The target was a galectin, one of a family of proteins known for recognizing galactoside sugars. The site lay across several of its strands, the neighboring loops and a short helical turn, and the binder was an 81-residue helical minibinder. All structures and binding effects described here were predicted by computer, and none was measured in a lab.

Target sequence: MLQLQDIHTEDWTQFGTATQKETTMSPLPVPYTEPVSLRIGSSVTIKGKPVQPFINEPQLQVDFHTAMDEVSDIAFHFQVFFGRYVAMNSRENGVWKQEVQSKNMPFEDGKEFELCISVLDNVYQVMVNGQFSYTFDHRLPQGSVKMVQVWRDISLTSMSVQN

Starting binder: DPRLSRRERDREMVRYYLENPDDLRLSPRVRRLFRRALRRMARDLARNGDEAYDRMLRIREIYRSADSPADLDRRLLEFLA

Structure prediction before any mutation:
């Protein structure tokens, strides 16, 4: 952990890197992009931590894209407004569809989280820290997903896909 | 603090990002422009100006509404230039 208290410091978030006189686990780069192949029974596990206090309204965004390109359609858009709500949606033929919101907020200020998104027969099921938290009905075929992107205000410890 | 007025909250946000400029995940080029903008906003606030509040609101709106990292980078470069 780096402790820089001087506002004149130009770039201390390279981080973690000063780093590391001590051994630390290097976070994955954010924005993070990974090609995937998903089927019913697959899951995507994301471990991370918010990098700002919730009063600053930080966010997390996870998008399941149908191609490697950021402008491609999104089978499952999952956006967390930490401490406030979650918005879920799809982007189909370049058009955002009906947004689903949930005020369920299992994410905790200042704490690492484990987010597990499972592909079930009729829904994506989202578990946070081992607790069922959200579902999202399939709107595009789950087999159409080719890439997962994770970004916004988190540090990302790991992402893994289990098939 | 939920009891802060909106103006007090905006002042605290400017101070926060001056002390923690990397907590908003931005490309290096946008981050440099953002730091410059933050210094201007801080000077405006010190003179009891009002321009910092509108500018911070626009930055937050762009950040919230961006569709992708590339979209965010492009829109913030345009606004902060």
């Amino acid at each position: 952990m780096l402790q820089l208290q001087d506002i004149h410091t130009e770039d201390w978030t390279q981080f973690g890197t000063a780093t590391q006189k001590e051994t630390t686990m290097s976070p994955l780069p954010v924005p993070y992009t990974e090609p995937v192949s998903l089927r019913i029974g697959s899951s995507v596990t994301i471990k991370g931590k918010p990098v700002q206090p919730f009063i600053n309204e930080p966010q997390l965004q996870v998008d399941f894209h149908t191609a490697m390109d950021e402008v491609s359609d999104i089978a499952f858009h999952f956006q967390v407004f930490f401490g406030r709500y979650v918005a879920m949606n799809s982007r189909e033929n370049g058009v955002w569809k009906q947004e689903v919101q949930s005020k369920n907020m299992p994410f905790e200020d200042g704490k690492e989280f484990e987010l597990c998104i499972s592909v079930l027969d009729n829904v994506y099921q989202v578990m946070v820290n081992g607790q069922f938290s959200y579902t999202f009905d399939h709107r595009l075929p789950q087999g159409s997903v080719k890439m997962v992107q994770v970004w916004r205000d988190i540090s990302l410890t790991s992402m893994s896909v289990q098939n | 603090d939920p009891r802060l007025s909106r103006r007090e909250r905006d002042r605290e946000m400017v101070r926060y990002y001056l002390e923690n400029p990397d907590d908003l995940r931005l490309s290096p080029r946008v981050r440099r422009l953002f730091r410059r903008a933050l210094r201007r906003m801080a000077r405006d606030l010190a003179r009891n100006g009002d321009e910092a509040y509108d500018r911070m609101l626009r930055i937050r709106e762009i950040y919230r509404s961006a569709d992708s990292p590339a979209d965010l980078d492009r829109r913030l470069l345009e606004f902060l230039a």

At the outset, the binder's first helix rested on the target through Met13 against Asn56 and Tyr17 against Gln52. Binder Tyr63 and Ala66 made backbone hydrogen bonds to target Arg152, and Tyr63 also bonded to Asp153. Further along, binder Ser68 and Ala70 held target Glu70, while Pro69 sat against Pro31, Gln149 and Trp151. Each candidate was built on the best design so far, the incumbent, and compared with it.

The first candidate, with leucine in place of Ala66, came out far behind in the prediction. Alanine had held this loop to target Arg152 through a backbone hydrogen bond, whereas the mutant could not be placed reliably at all. A bulky side chain probably did not fit where the backbone came so close.

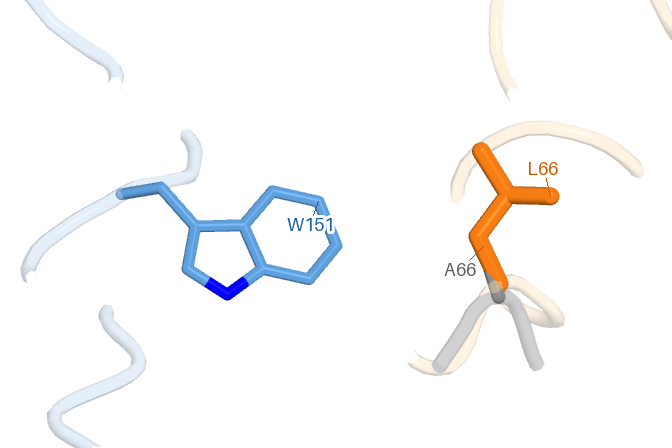
Leucine in place of binder Ala66 near target Trp151, with the old side chain gray, the new one orange and the target's residues blue. The close-ups each come from a single predicted structure, whose polar contacts are dashed; some don't hold up in repeat predictions, and the text doesn't count them.

Isoleucine in place of Pro69 came out behind. It kept proline's contacts with target Pro31, Gln149 and Trp151 and added Glu70, but the binder shifted and its Ser68 let go of Glu70. New contacts elsewhere did not compensate. Proline's rigid ring may have set the start of the fourth helix in a way isoleucine could not.

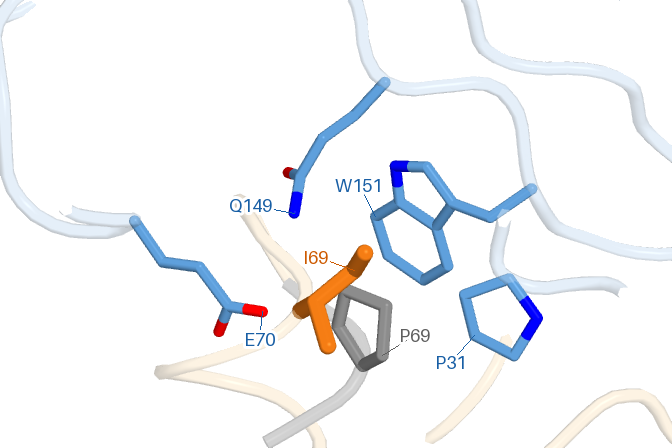
Isoleucine in place of binder Pro69, with target Pro31, Glu70, Gln149 and Trp151.

With methionine in place of Leu24, the prediction was essentially level. The pose moved, and this loop residue merely went from grazing target Asp153 to grazing Gln52.

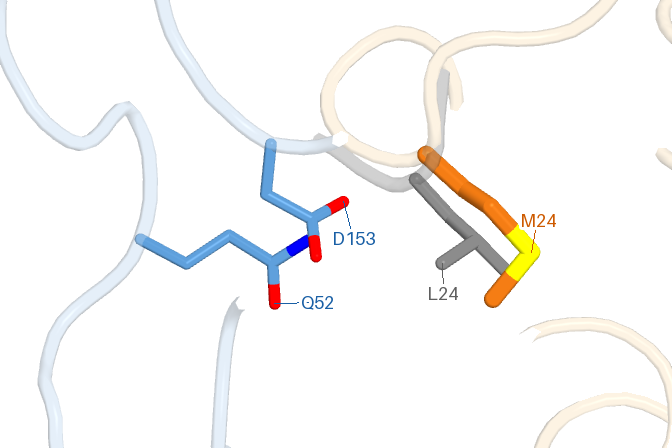
Methionine in place of binder Leu24, with target Gln52 and Asp153.

Glycine in place of Arg25 also tied with the incumbent. The arginine had no persistent contact to lose, and in the shifted pose glycine only brushed target Val30 and Pro31.

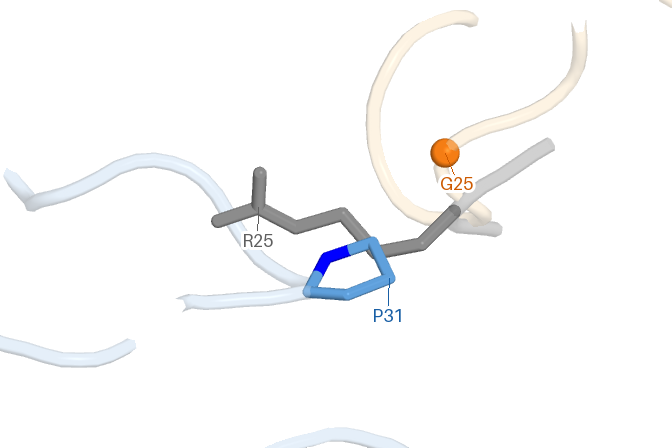
Glycine in place of binder Arg25 near target Pro31, with the old binder laid onto the new pose.

Alanine in place of Glu19 made no real difference. Although the binder moved, neither side chain at this first-helix position engaged the target steadily.

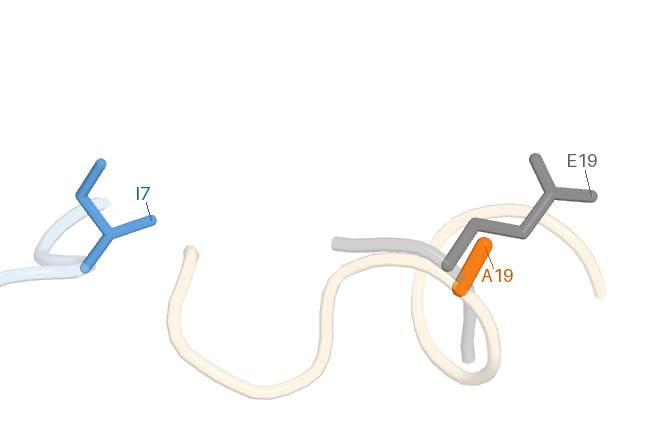
Alanine in place of binder Glu19, with target Ile7.

The next candidate carried histidine in place of Arg9 and aspartate in place of Ser68, and it came out behind. Position 9 went from skimming target Ile55 to skimming both Ile55 and Glu57. At 68, serine's hydrogen bond to target Glu70 gave way to a negative charge beside another negative charge. Repulsion was the likelier cause, though the mutations were not tested separately.

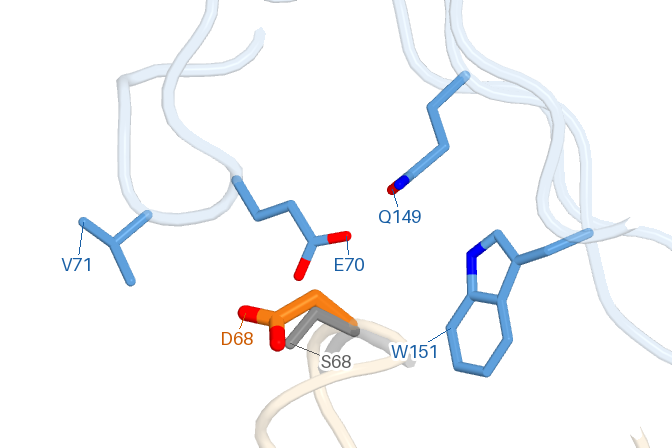
Aspartate in place of binder Ser68, with target Glu70, Val71, Gln149 and Trp151.

Leucine in place of Asn20, together with lysine in place of Tyr63, finished far behind in the prediction. No dependable binding pose emerged. Asn20 had made no lasting contact, while Tyr63 had bonded to target Arg152 and Asp153 and lain against the latter. That made the loss of tyrosine the main suspect, without clearing the leucine.

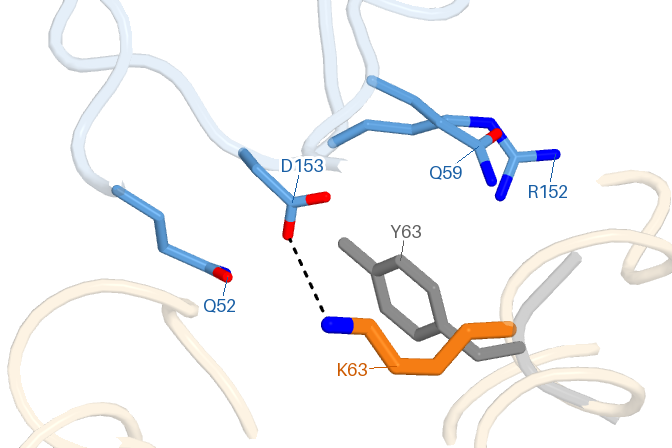
Lysine in place of binder Tyr63, with target Gln52, Gln59, Arg152 and Asp153.

Arginine in place of Glu19 came out even. The pose shifted and binder Arg9 gained a salt bridge to target Glu57, but position 19 itself stayed disengaged. Negative, neutral and positive side chains had all fared alike there.

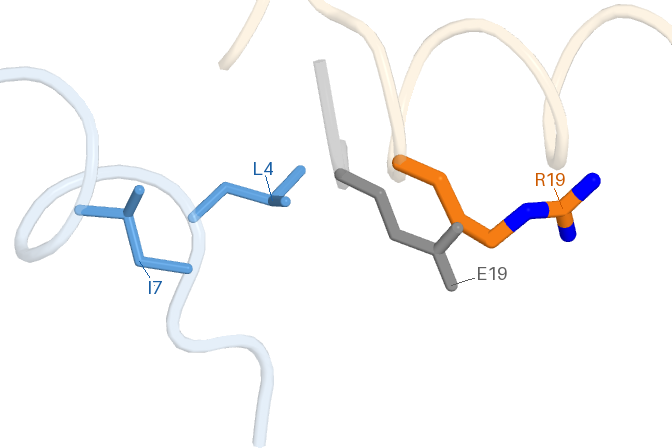
Arginine in place of binder Glu19, with target Leu4 and Ile7.

Glutamine in place of Asp23 came out ahead in the prediction and became the incumbent. Aspartate had only grazed target Val51. With the binder repositioned, glutamine hydrogen-bonded to the target backbone at Arg152 and Ile154. Its longer, neutral side chain can both donate and accept hydrogen bonds, which plausibly suited that exposed stretch of main chain.

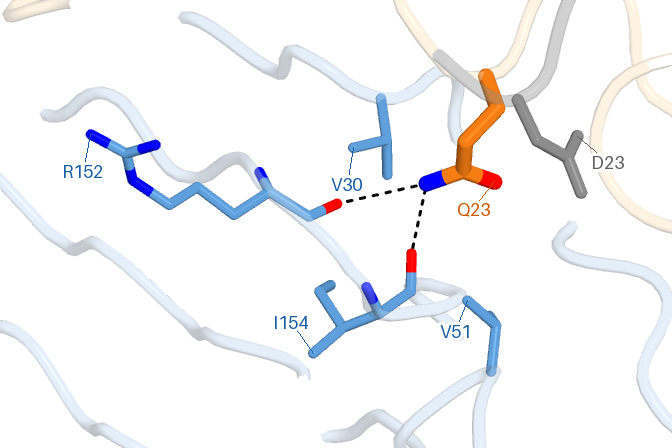
Glutamine in place of binder Asp23, with target Val30, Val51, Arg152 and Ile154 and the old binder laid onto the new pose.

Against this new incumbent, valine in place of Leu45 came out behind. Neither residue, in the second helix, had a steady contact with the target. Yet the pose changed, pulling binder Arg9 off target Ile55 and Asn56, and binder Tyr16 off Val51. Valine is smaller and less comfortable in helices, so it may have disturbed the fold supporting those contacts.

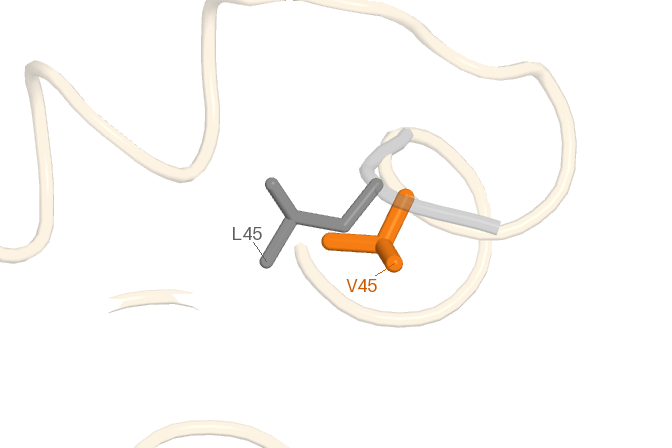
Valine in place of binder Leu45, with the old binder laid onto the new pose and no target residue near enough to draw.

Pairing methionine in place of Leu24 with arginine in place of Tyr63 also left the design behind. Methionine brushed target Val30 and Pro31 just as leucine had. Arginine kept the backbone bond to target Arg152 and formed a salt bridge with Asp153, but lacked tyrosine's packing against both. Binder Gln23 also lost its bond to Arg152, and binder Asp67 its backbone bond to Gln61. Since the methionine had been harmless on the starting design, the likely lesson was that a complementary charge could not replace the aromatic ring.

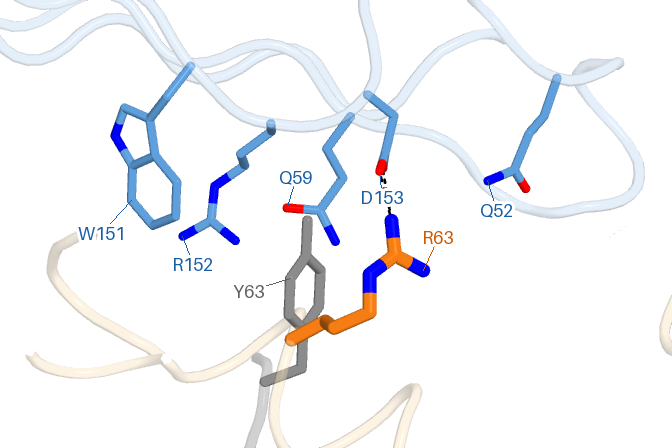
Arginine in place of binder Tyr63, with target Gln52, Gln59, Trp151, Arg152 and Asp153.

A candidate with valine in place of Arg60 and asparagine in place of Leu72 came out behind. Their slight contacts, with target Asn56 and Trp151 respectively, disappeared. The binder shifted and gained hydrogen bonds through Tyr16, Tyr17 and Arg25, but its Arg9 and Tyr16 again stopped packing against the patch around target Val51, Ile55 and Asn56. Neither mutation could be blamed individually.

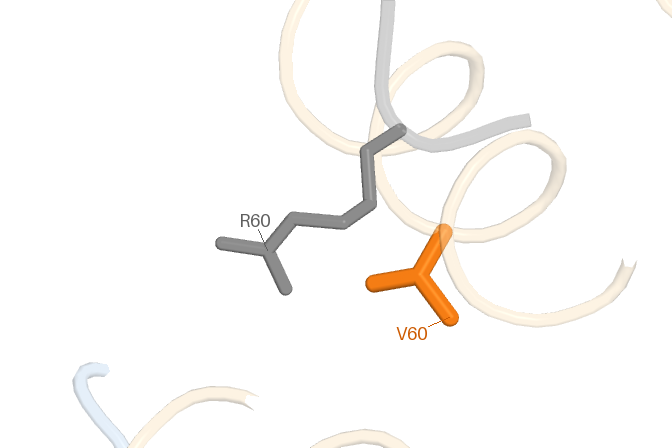
Valine in place of binder Arg60, with the old binder laid onto the new pose and no target residue within drawing range.

The prediction hardly moved with glutamine in place of Met13. Methionine's packing against target Asn56 faded to a light touch on Gln52 and Asn56, while binder Asp67 gained a salt bridge to target Arg91. Either the changes offset each other or the methionine contact mattered little.

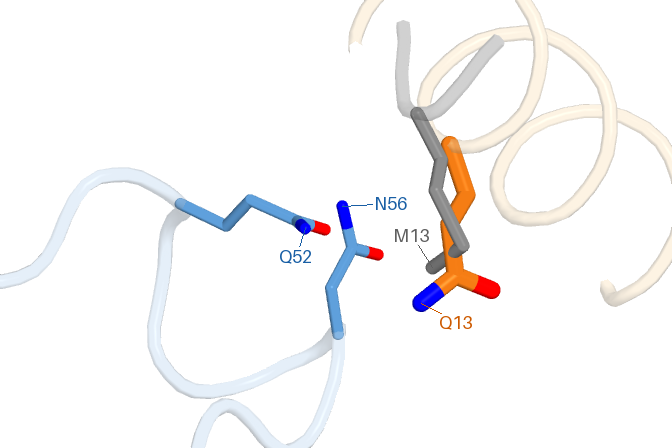
Glutamine in place of binder Met13, with target Gln52 and Asn56.

Glycine in place of Arg25, now alongside Gln23, came out ahead and was carried forward. In this incumbent, arginine had pressed against target Pro31, which glycine only skimmed. Elsewhere, binder Arg64 gained a salt bridge to target Glu57. Removing bulk or adding flexibility may have helped the loop settle once Gln23 anchored it, which would explain why the same mutation had been neutral earlier.

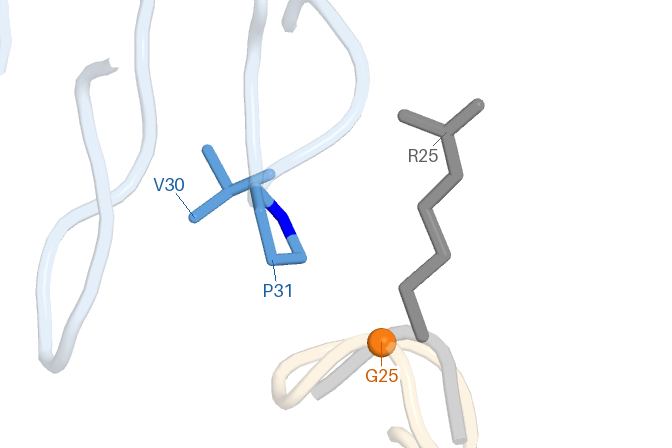
Glycine in place of binder Arg25, with target Val30 and Pro31.

Asparagine in place of Gln23 came out behind in the prediction. The hydrogen bonds to the backbone of target Arg152 and Ile154 gave way to faint contacts with Val30, Pro31 and Arg152. Asparagine offers the same amide on a side chain one carbon shorter, as short as the original aspartate, so reach appeared to matter.

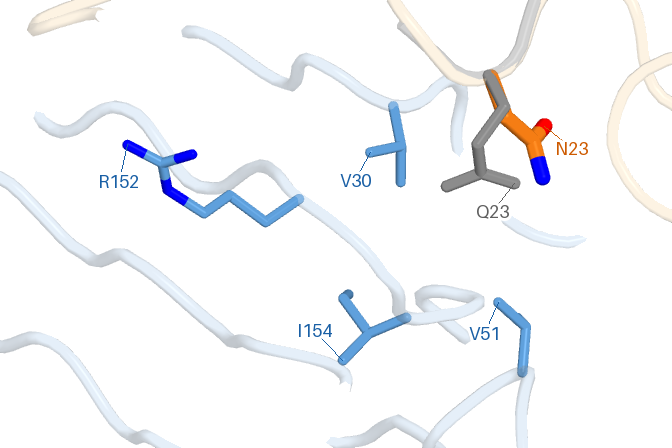
Asparagine in place of binder Gln23, with target Val30, Val51, Arg152 and Ile154.

Phenylalanine in place of Leu24, combined with serine in place of Ala66, came out ahead, and both were kept. Where leucine had brushed target Val30 and Pro31, phenylalanine lay against Arg152, and aromatic rings often pair well with arginine. Serine preserved the backbone bond to Arg152, presumably because it was small enough to fit. Binder Tyr17 also gained packing against target Gln52. The new ring was an appealing explanation, but neither mutation was tried alone.

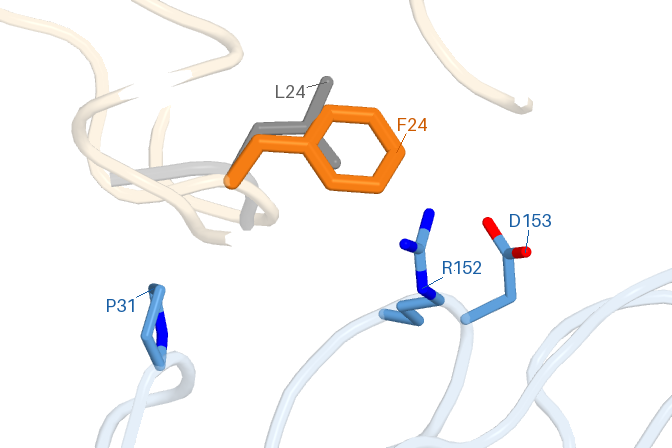
Phenylalanine in place of binder Leu24, with target Pro31, Arg152 and Asp153.

That candidate was the best overall. With Gln23, Phe24, Gly25 and Ser66, it came out far ahead of the starting design in the prediction, and its interface was modelled with confidence.

Final binder: DPRLSRRERDREMVRYYLENPDQFGLSPRVRRLFRRALRRMARDLARNGDEAYDRMLRIREIYRSSDSPADLDRRLLEFLA

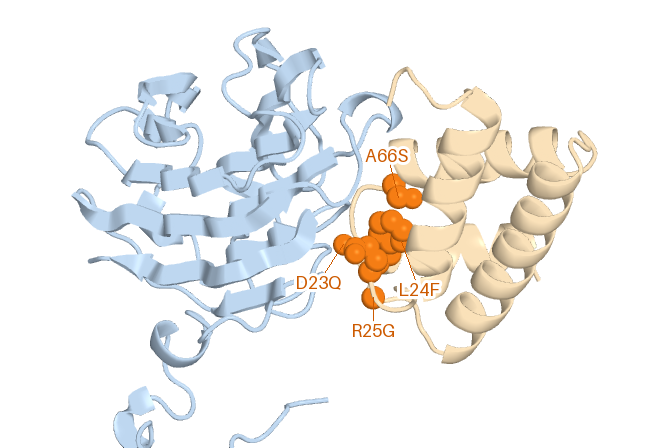
The final complex, with the target pale blue, the binder pale orange and the side chains that differ from the start as orange spheres.

Taken together, the predictions favored a binder that surrounded the target's Arg152 to Ile154 segment. That meant a long neutral amide at binder position 23 to reach the backbone, tyrosine at 63 to pack and hydrogen-bond, and a small residue at 66. An aromatic ring at 24 probably helped, as did glycine at 25 once Gln23 was present.

Nearby, the predictions favored serine at binder position 68 facing target Glu70, and proline at 69 against Pro31, Gln149 and Trp151. The final model also relied on binder Asp67 meeting target Gln61, Arg91 and Trp96, on Arg64 pairing with Glu57, and on the first helix lying along Val51, Gln52 and Ile55. Binder position 19 was tolerant, and 13 accepted glutamine.

The changes to avoid, as predicted, were bulk at 66, a shorter side chain at 23, isoleucine at 69 and distant mutations that dislodged the first helix. An acid at 68 and a basic residue at 63 also looked unfavorable, though each was seen only with a second mutation.